Editing a nanobody against a CdiI immunity protein

The target is a CdiI immunity protein domain-containing protein, possibly just one domain of it: MNQDYPELQQFLAGYFNQDWVHDYKNADDVIDFFISDVSADVLFEVQSELDRLIMTNKTEQELQDYLFADIGCYYYYLNEWKDARTWLKHVASTLKKQSFK

The starting nanobody: QVQLVESGGGLVQAGDSLRLSCAASGLTFSNALMGWFRQAPGREREFVASIDWDGSITYGTDSVKGRFAISRDNAKNTMYLQMNSLKPEDTAVYYCAANERISSSKSEVYWGQGTQVTVSS

A model of the two together, with the target as the first chain:
Amino acid sequence: MNQDYPELQQFLAGYFNQDWVHDYKNADDVIDFFISDVSADVLFEVQSELDRLIMTNKTEQELQDYLFADIGCYYYYLNEWKDARTWLKHVASTLKKQSFK
Amino acid sequence: QVQLVESGGGLVQAGDSLRLSCAASGLTFSNALMGWFRQAPGREREFVASIDWDGSITYGTDSVKGRFAISRDNAKNTMYLQMNSLKPEDTAVYYCAANERISSSKSEVYWGQGTQVTVSS
Repeated sequence: MNQDYPELQQFLAGYFNQDWVHDYKNADDVIDFFISDVSADVLFEVQSELDRLIMTNKTEQELQDYLFADIGCYYYYLNEWKDARTWLKHVASTLKKQSFK
Repeated sequence: QVQLVESGGGLVQAGDSLRLSCAASGLTFSNALMGWFRQAPGREREFVASIDWDGSITYGTDSVKGRFAISRDNAKNTMYLQMNSLKPEDTAVYYCAANERISSSKSEVYWGQGTQVTVSS
């Protein structure tokens, strides 16, 4: 378990697992399911951890390596997003927006 | 009873500034994720910005980032939206929203009635 981002890891690695494309049409559908599937505390912890990761001084290469190797996220965000930080900010915005539904 | 009351809206000219306030009562403000949304006529409600209990800020789009600044004052149970360099496309009803943590597994969402911001060209 990742000691710095344990709840974020469970989200990204668990929901964007190696077979995620068989269950979901796109990455935003995975995020929407996560929001509907977890408790309020898990959702808030993921948001907090995600915000902390975004605010680090990691370079794009460091973020990419971190997401794929350390976290274990199987979503290849470069197909749709210019870099990791841009996608992660989109995820953060989506989680925050949907927290008011 | 939870109440969220927006104020500070009005009619201004492009380039002007406005500061919106959201006064909250009936909730534990320090446990709430606070947010601003806006809705222009005929459009879907748009997420503008949020600020959590630790002061972490999220903006909805790049178009408001750098022009708008969200803040909160937990001692006054009030959230603010400082809006600078206003443009006609910022014209909307602005809504305050709160997601209050009730327990480890439960939260509640509340909405204000909104305040009109109109930016003339």

Numbering runs sequentially along each chain, without an antibody scheme. All structures and outcomes here are computed by a structure prediction model, so they are plausible estimates rather than measured results.

The site is mostly helical, with target A40, D41, F44, Q47, S48 and D51 in one stretch and K89, S93, K96, K97, S99 and F100 in another, plus S39 and K101 in loops. At the start, the nanobody's CDR3 reaches target D41, F44 and F100, CDR2 spans target F44, D51 and K96, and CDR1 and the framework lie against the second stretch. All edits are to the binder.

1. We begin in CDR3 with S105->H, which ranks worse. The serine only grazes target A40 and D41, and with histidine the model finds no reliable pose. So slight an original contact does not explain the loss, and the starting design remains the running best.

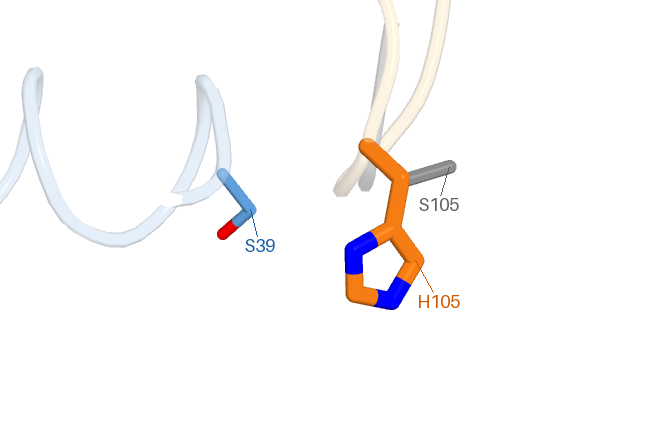
S105->H near target S39, with the old side chain gray, the new one orange and target residues blue. In every panel, a dashed line is a polar contact in that particular model; the text counts only contacts that most of the models share.

2. G35->L in CDR1 and S50->Y in CDR2 together come out far behind in the prediction. Both original residues lightly touch target F100, and the serine also brushes target K96. The variant cannot be placed with confidence. Added bulk may crowd the space F100 occupies, though we cannot say which edit is responsible.

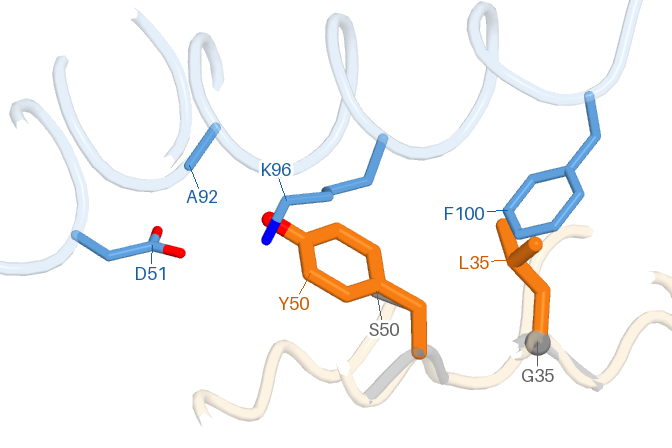
G35->L and S50->Y laid onto the earlier pose, with target D51, A92, K96 and F100.

3. With S103->L and S107->N, both in CDR3, predicted affinity is lower. Binder S103 had faint contact with target D41, while S107 rested against target F44. The pose is now uncertain. Larger side chains may fit this part of the loop poorly, but their effects cannot be separated.

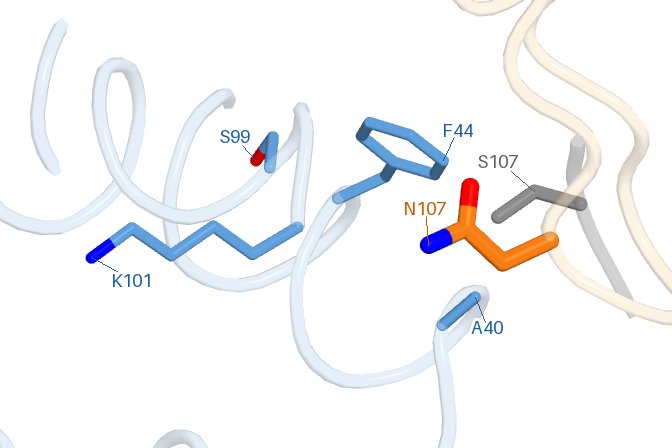
S107->N with target A40, F44, S99 and K101.

4. V109->L in CDR3 ranks far worse. The valine sits against target F100, and leucine leaves no dependable pose. Both are hydrophobic, so the likely issue is shape: leucine is longer and branches farther from the backbone.

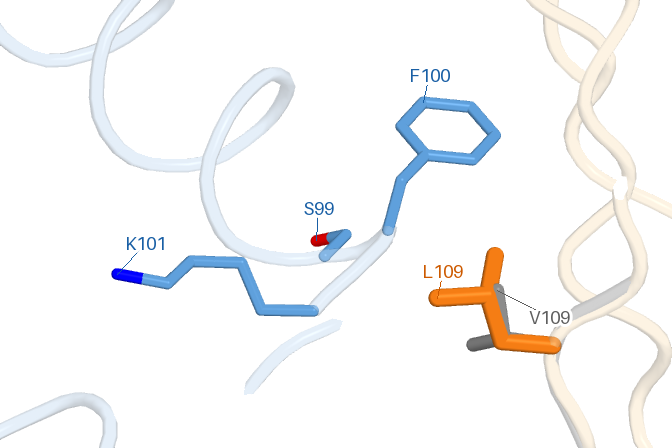
V109->L laid onto the earlier pose, with target S99, F100 and K101.

5. Pairing L33->V in CDR1 with S50->K in CDR2 makes binding much less likely, by the model. Binder L33 lay against target K96 and F100, which S50 just reached, and no convincing pose remains. Valine may fall short of those residues, or the new lysine may be repelled by target K96. Either could contribute.

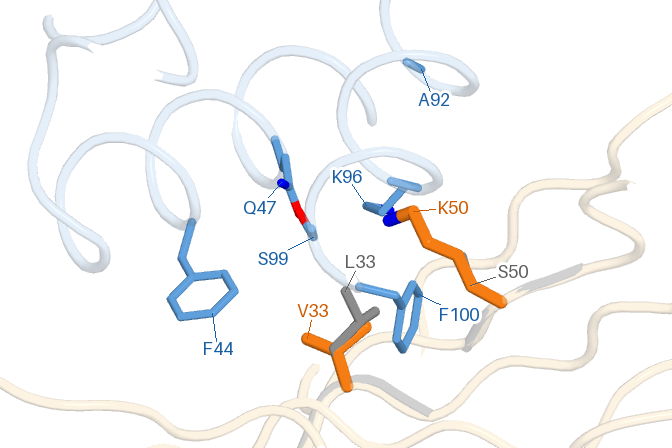
L33->V and S50->K laid onto the earlier pose, with target F44, Q47, A92, K96, S99 and F100.

6. S50->T comes out ahead in the prediction. Where serine skimmed target K96 and F100, threonine packs against F100, although framework F47 loses its contact with target K96. The extra methyl group plausibly fills a small gap beside the ring, one that may be too tight for tyrosine or lysine. This variant becomes the running best.

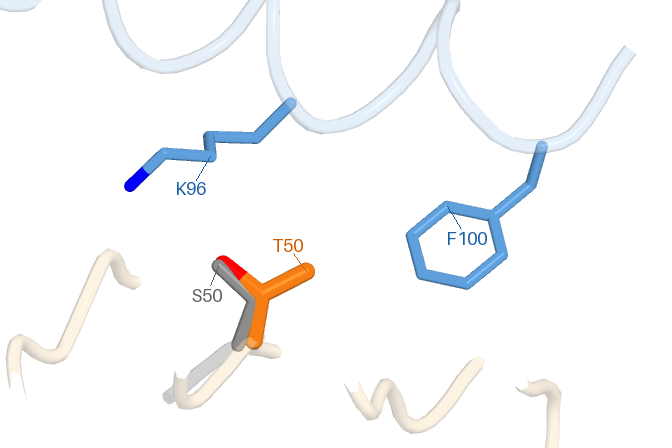
S50->T with target K96 and F100.

7. The CDR2 edits D54->E and G55->D rank better together. Neither position had a steady target contact. Now E54 hydrogen-bonds to target S48, presumably thanks to its longer reach, while D55 still has no stable partner. In CDR3, N99 gains packing on target F44 and S104 loses packing on target D41. Credit belongs to the pair, and both edits carry forward.

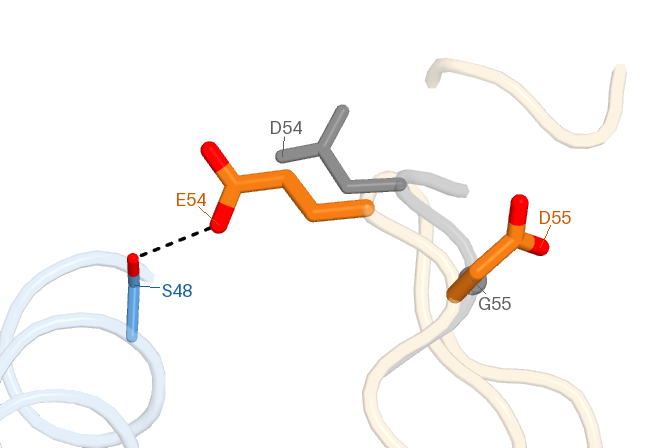
D54->E and G55->D with target S48.

8. For S105->K in CDR3, the prediction is about level. The serine brushed target S39 and A40, and the lysine variant forms a backbone-to-backbone hydrogen bond with A40, which brings no clear gain. Since lysine is tolerated, size alone seems not to explain the histidine result. The running best keeps serine.

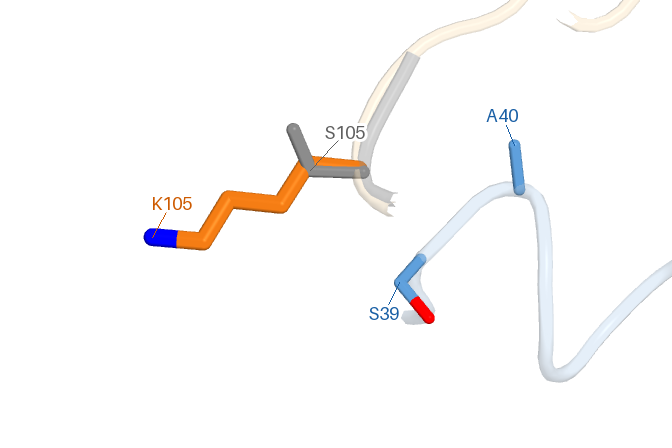
S105->K with target S39 and A40.

9. N99->K in CDR3 gives much lower predicted affinity. The asparagine touches both target F44 and F100 and hydrogen-bonds to the backbone of target S99. Lysine keeps that bond and F44 but loses F100. Binder L33 also leaves target K96, E54 loses its bond to target S48, and framework K65 moves away from the like-charged target K89. A long, charged chain between the rings appears to unsettle the wider interface.

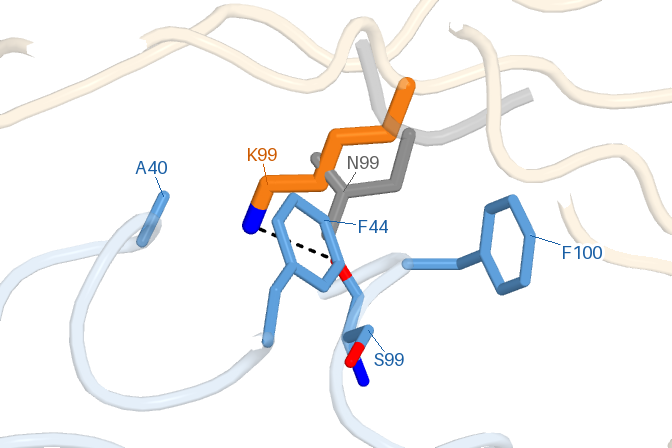
N99->K with target A40, F44, S99 and F100.

10. Combining A97->V and N99->I in CDR3 ranks far worse, with no trustworthy pose. Both original residues pack against target F100. Valine adds bulk there, and isoleucine has no side-chain group able to hydrogen-bond to target S99. Either change could outweigh the added hydrophobic surface.

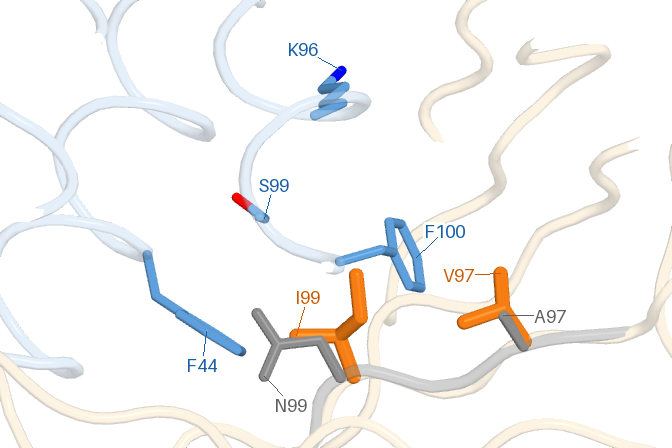
A97->V and N99->I laid onto the earlier pose, with target F44, K96, S99 and F100.

11. A97->H on its own also falls far behind in the prediction. Alanine's methyl group meets target F100, whereas with histidine the model cannot settle on a pose. Taken with the previous variant, this suggests room for only a very small side chain.

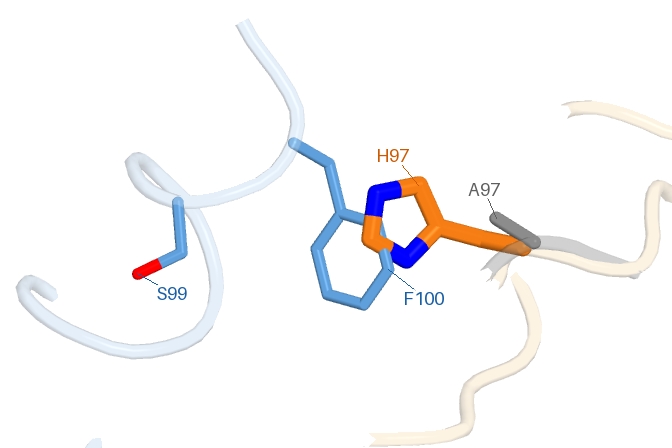
A97->H laid onto the earlier pose, with target S99 and F100.

12. E54->D, which restores the original CDR2 residue while keeping D55, ranks worse. The hydrogen bond to target S48 disappears and nothing steady replaces it. Charge is unchanged, so glutamate's extra length probably matters, supporting a role for E54 in the earlier paired gain.

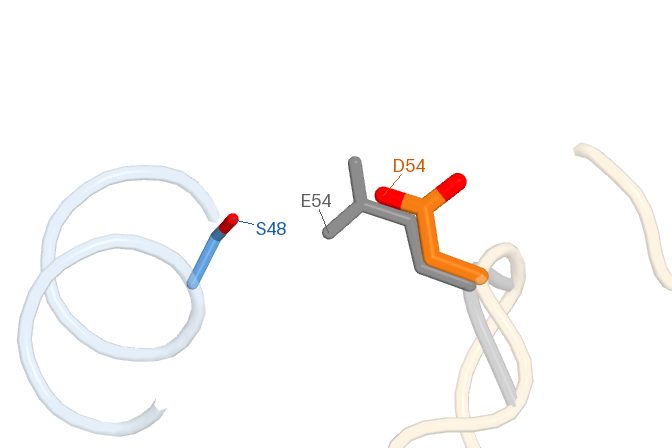
E54->D with target S48.

13. With R101->E and S105->D in CDR3, the nanobody is less likely to bind, by the model. The arginine formed a salt bridge with target D41 and lay against F44. The binder now adopts a different pose, where E101 merely grazes target K89 and position 105 loses its light touch on target S39 and A40. Placing acids near target D41 may drive this loop away, though neither edit is tested alone.

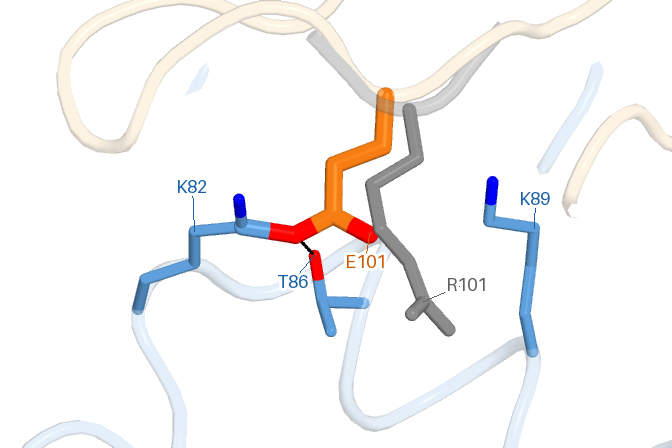
R101->E, with the old binder laid onto the new pose and target K82, T86 and K89 drawn.

14. S56->R in CDR2 with K106->I in CDR3 comes out behind in the prediction. Binder S56 hydrogen-bonded to target D51. Arginine instead packs against target D51 and S48 and bonds to S48, while E54 loses its own bond there. Position 106 just touches target A40 either way, and binder S104 regains packing on target D41. Arginine may be displacing useful hydrogen bonds, but the isoleucine could share responsibility.

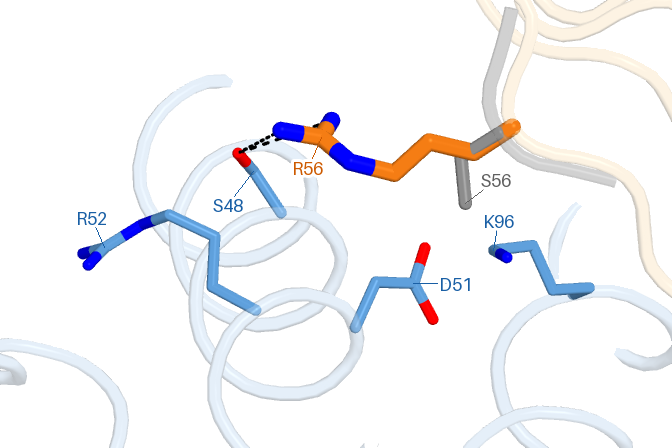
S56->R with target S48, D51, R52 and K96.

15. R101->K in CDR3 has higher predicted affinity. Lysine preserves the salt bridge with target D41 and the contact with F44, and adds packing against target A40 and D41. Binder S105 also gains a backbone-to-backbone hydrogen bond with A40. The slimmer positive side chain seems to let the loop settle closer, and it joins the running best.

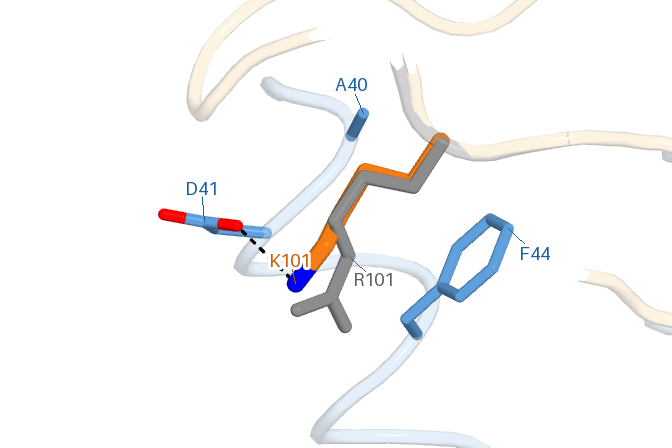
R101->K with target A40, D41 and F44.

16. W53->L in CDR2 and E100->L in CDR3 rank worse as a pair. Leucine at 53 still meets target F44, but offers less surface than tryptophan and no aromatic ring. Binder position 100 loses its faint contact with F44. Poorer coverage of that ring is a reasonable guess, without singling out either edit.

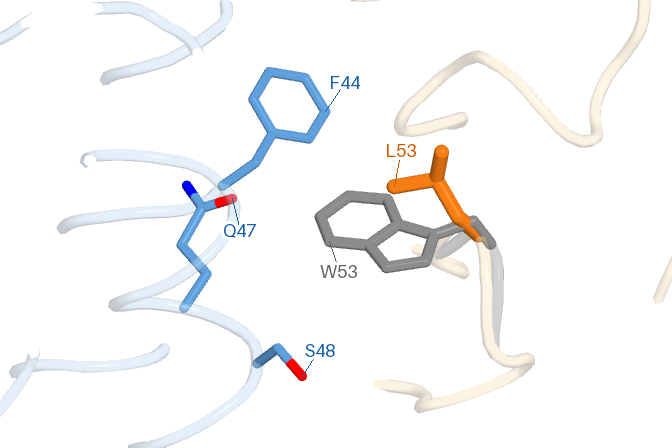
W53->L with target F44, Q47 and S48.

17. T50->S and K101->R, restoring the starting residues in CDR2 and CDR3, come out far behind in the prediction. Serine gives up the packing on target F100 and only brushes K96, which framework F47 touches again. Arginine retains the salt bridge with target D41 and the contact with F44, but the closer packing on target A40 and D41 goes, as does binder S105's backbone bond. This agrees with the separate gains from threonine and lysine.

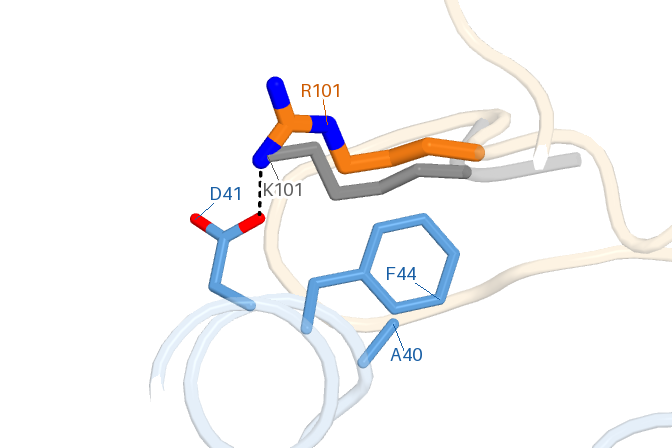
K101->R with target A40, D41 and F44.

The overall best is variant 15, carrying S50->T, D54->E, G55->D and R101->K. It ranks far better than the start, and its predicted interface is confident.

Its sequence: QVQLVESGGGLVQAGDSLRLSCAASGLTFSNALMGWFRQAPGREREFVATIDWEDSITYGTDSVKGRFAISRDNAKNTMYLQMNSLKPEDTAVYYCAANEKISSSKSEVYWGQGTQVTVSS

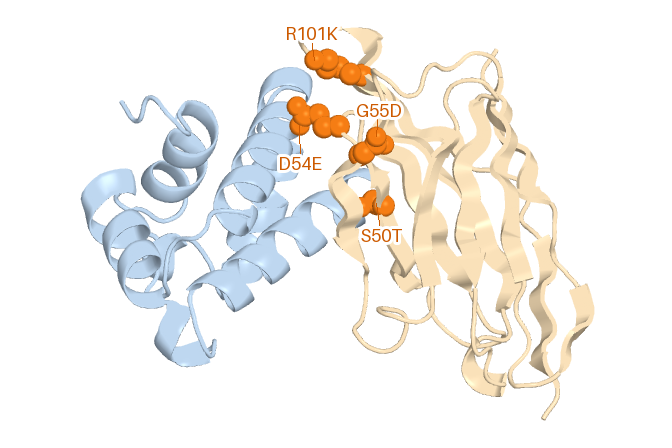
The final complex, with the target pale blue, the binder pale orange and side chains that differ from the start as orange spheres.

So what does this target want? The predictions favor a close fit around its two phenylalanines. Target F100 is surrounded by binder L33, F37, T50, A97, N99, V109 and W111, where the preference is for threonine at 50, tiny alanine at 97 and valine at 109. Target F44 is met by binder W53, K101 and N99, whose compact polar side chain suits the space between the rings.

Around those rings, the predictions favor well-placed polar groups: lysine at binder 101 for target D41, and glutamate at 54, long enough to reach target S48. The best design also keeps hydrogen bonds from binder S56 to target D51 and from T58 to target K96, while the value of D55 remains unclear. The model argues against substantial added bulk beside target F100, lysine between the rings, and acidic replacements in the loop facing target D41. Its preferred changes are mostly small adjustments of length and shape that preserve the existing chemistry.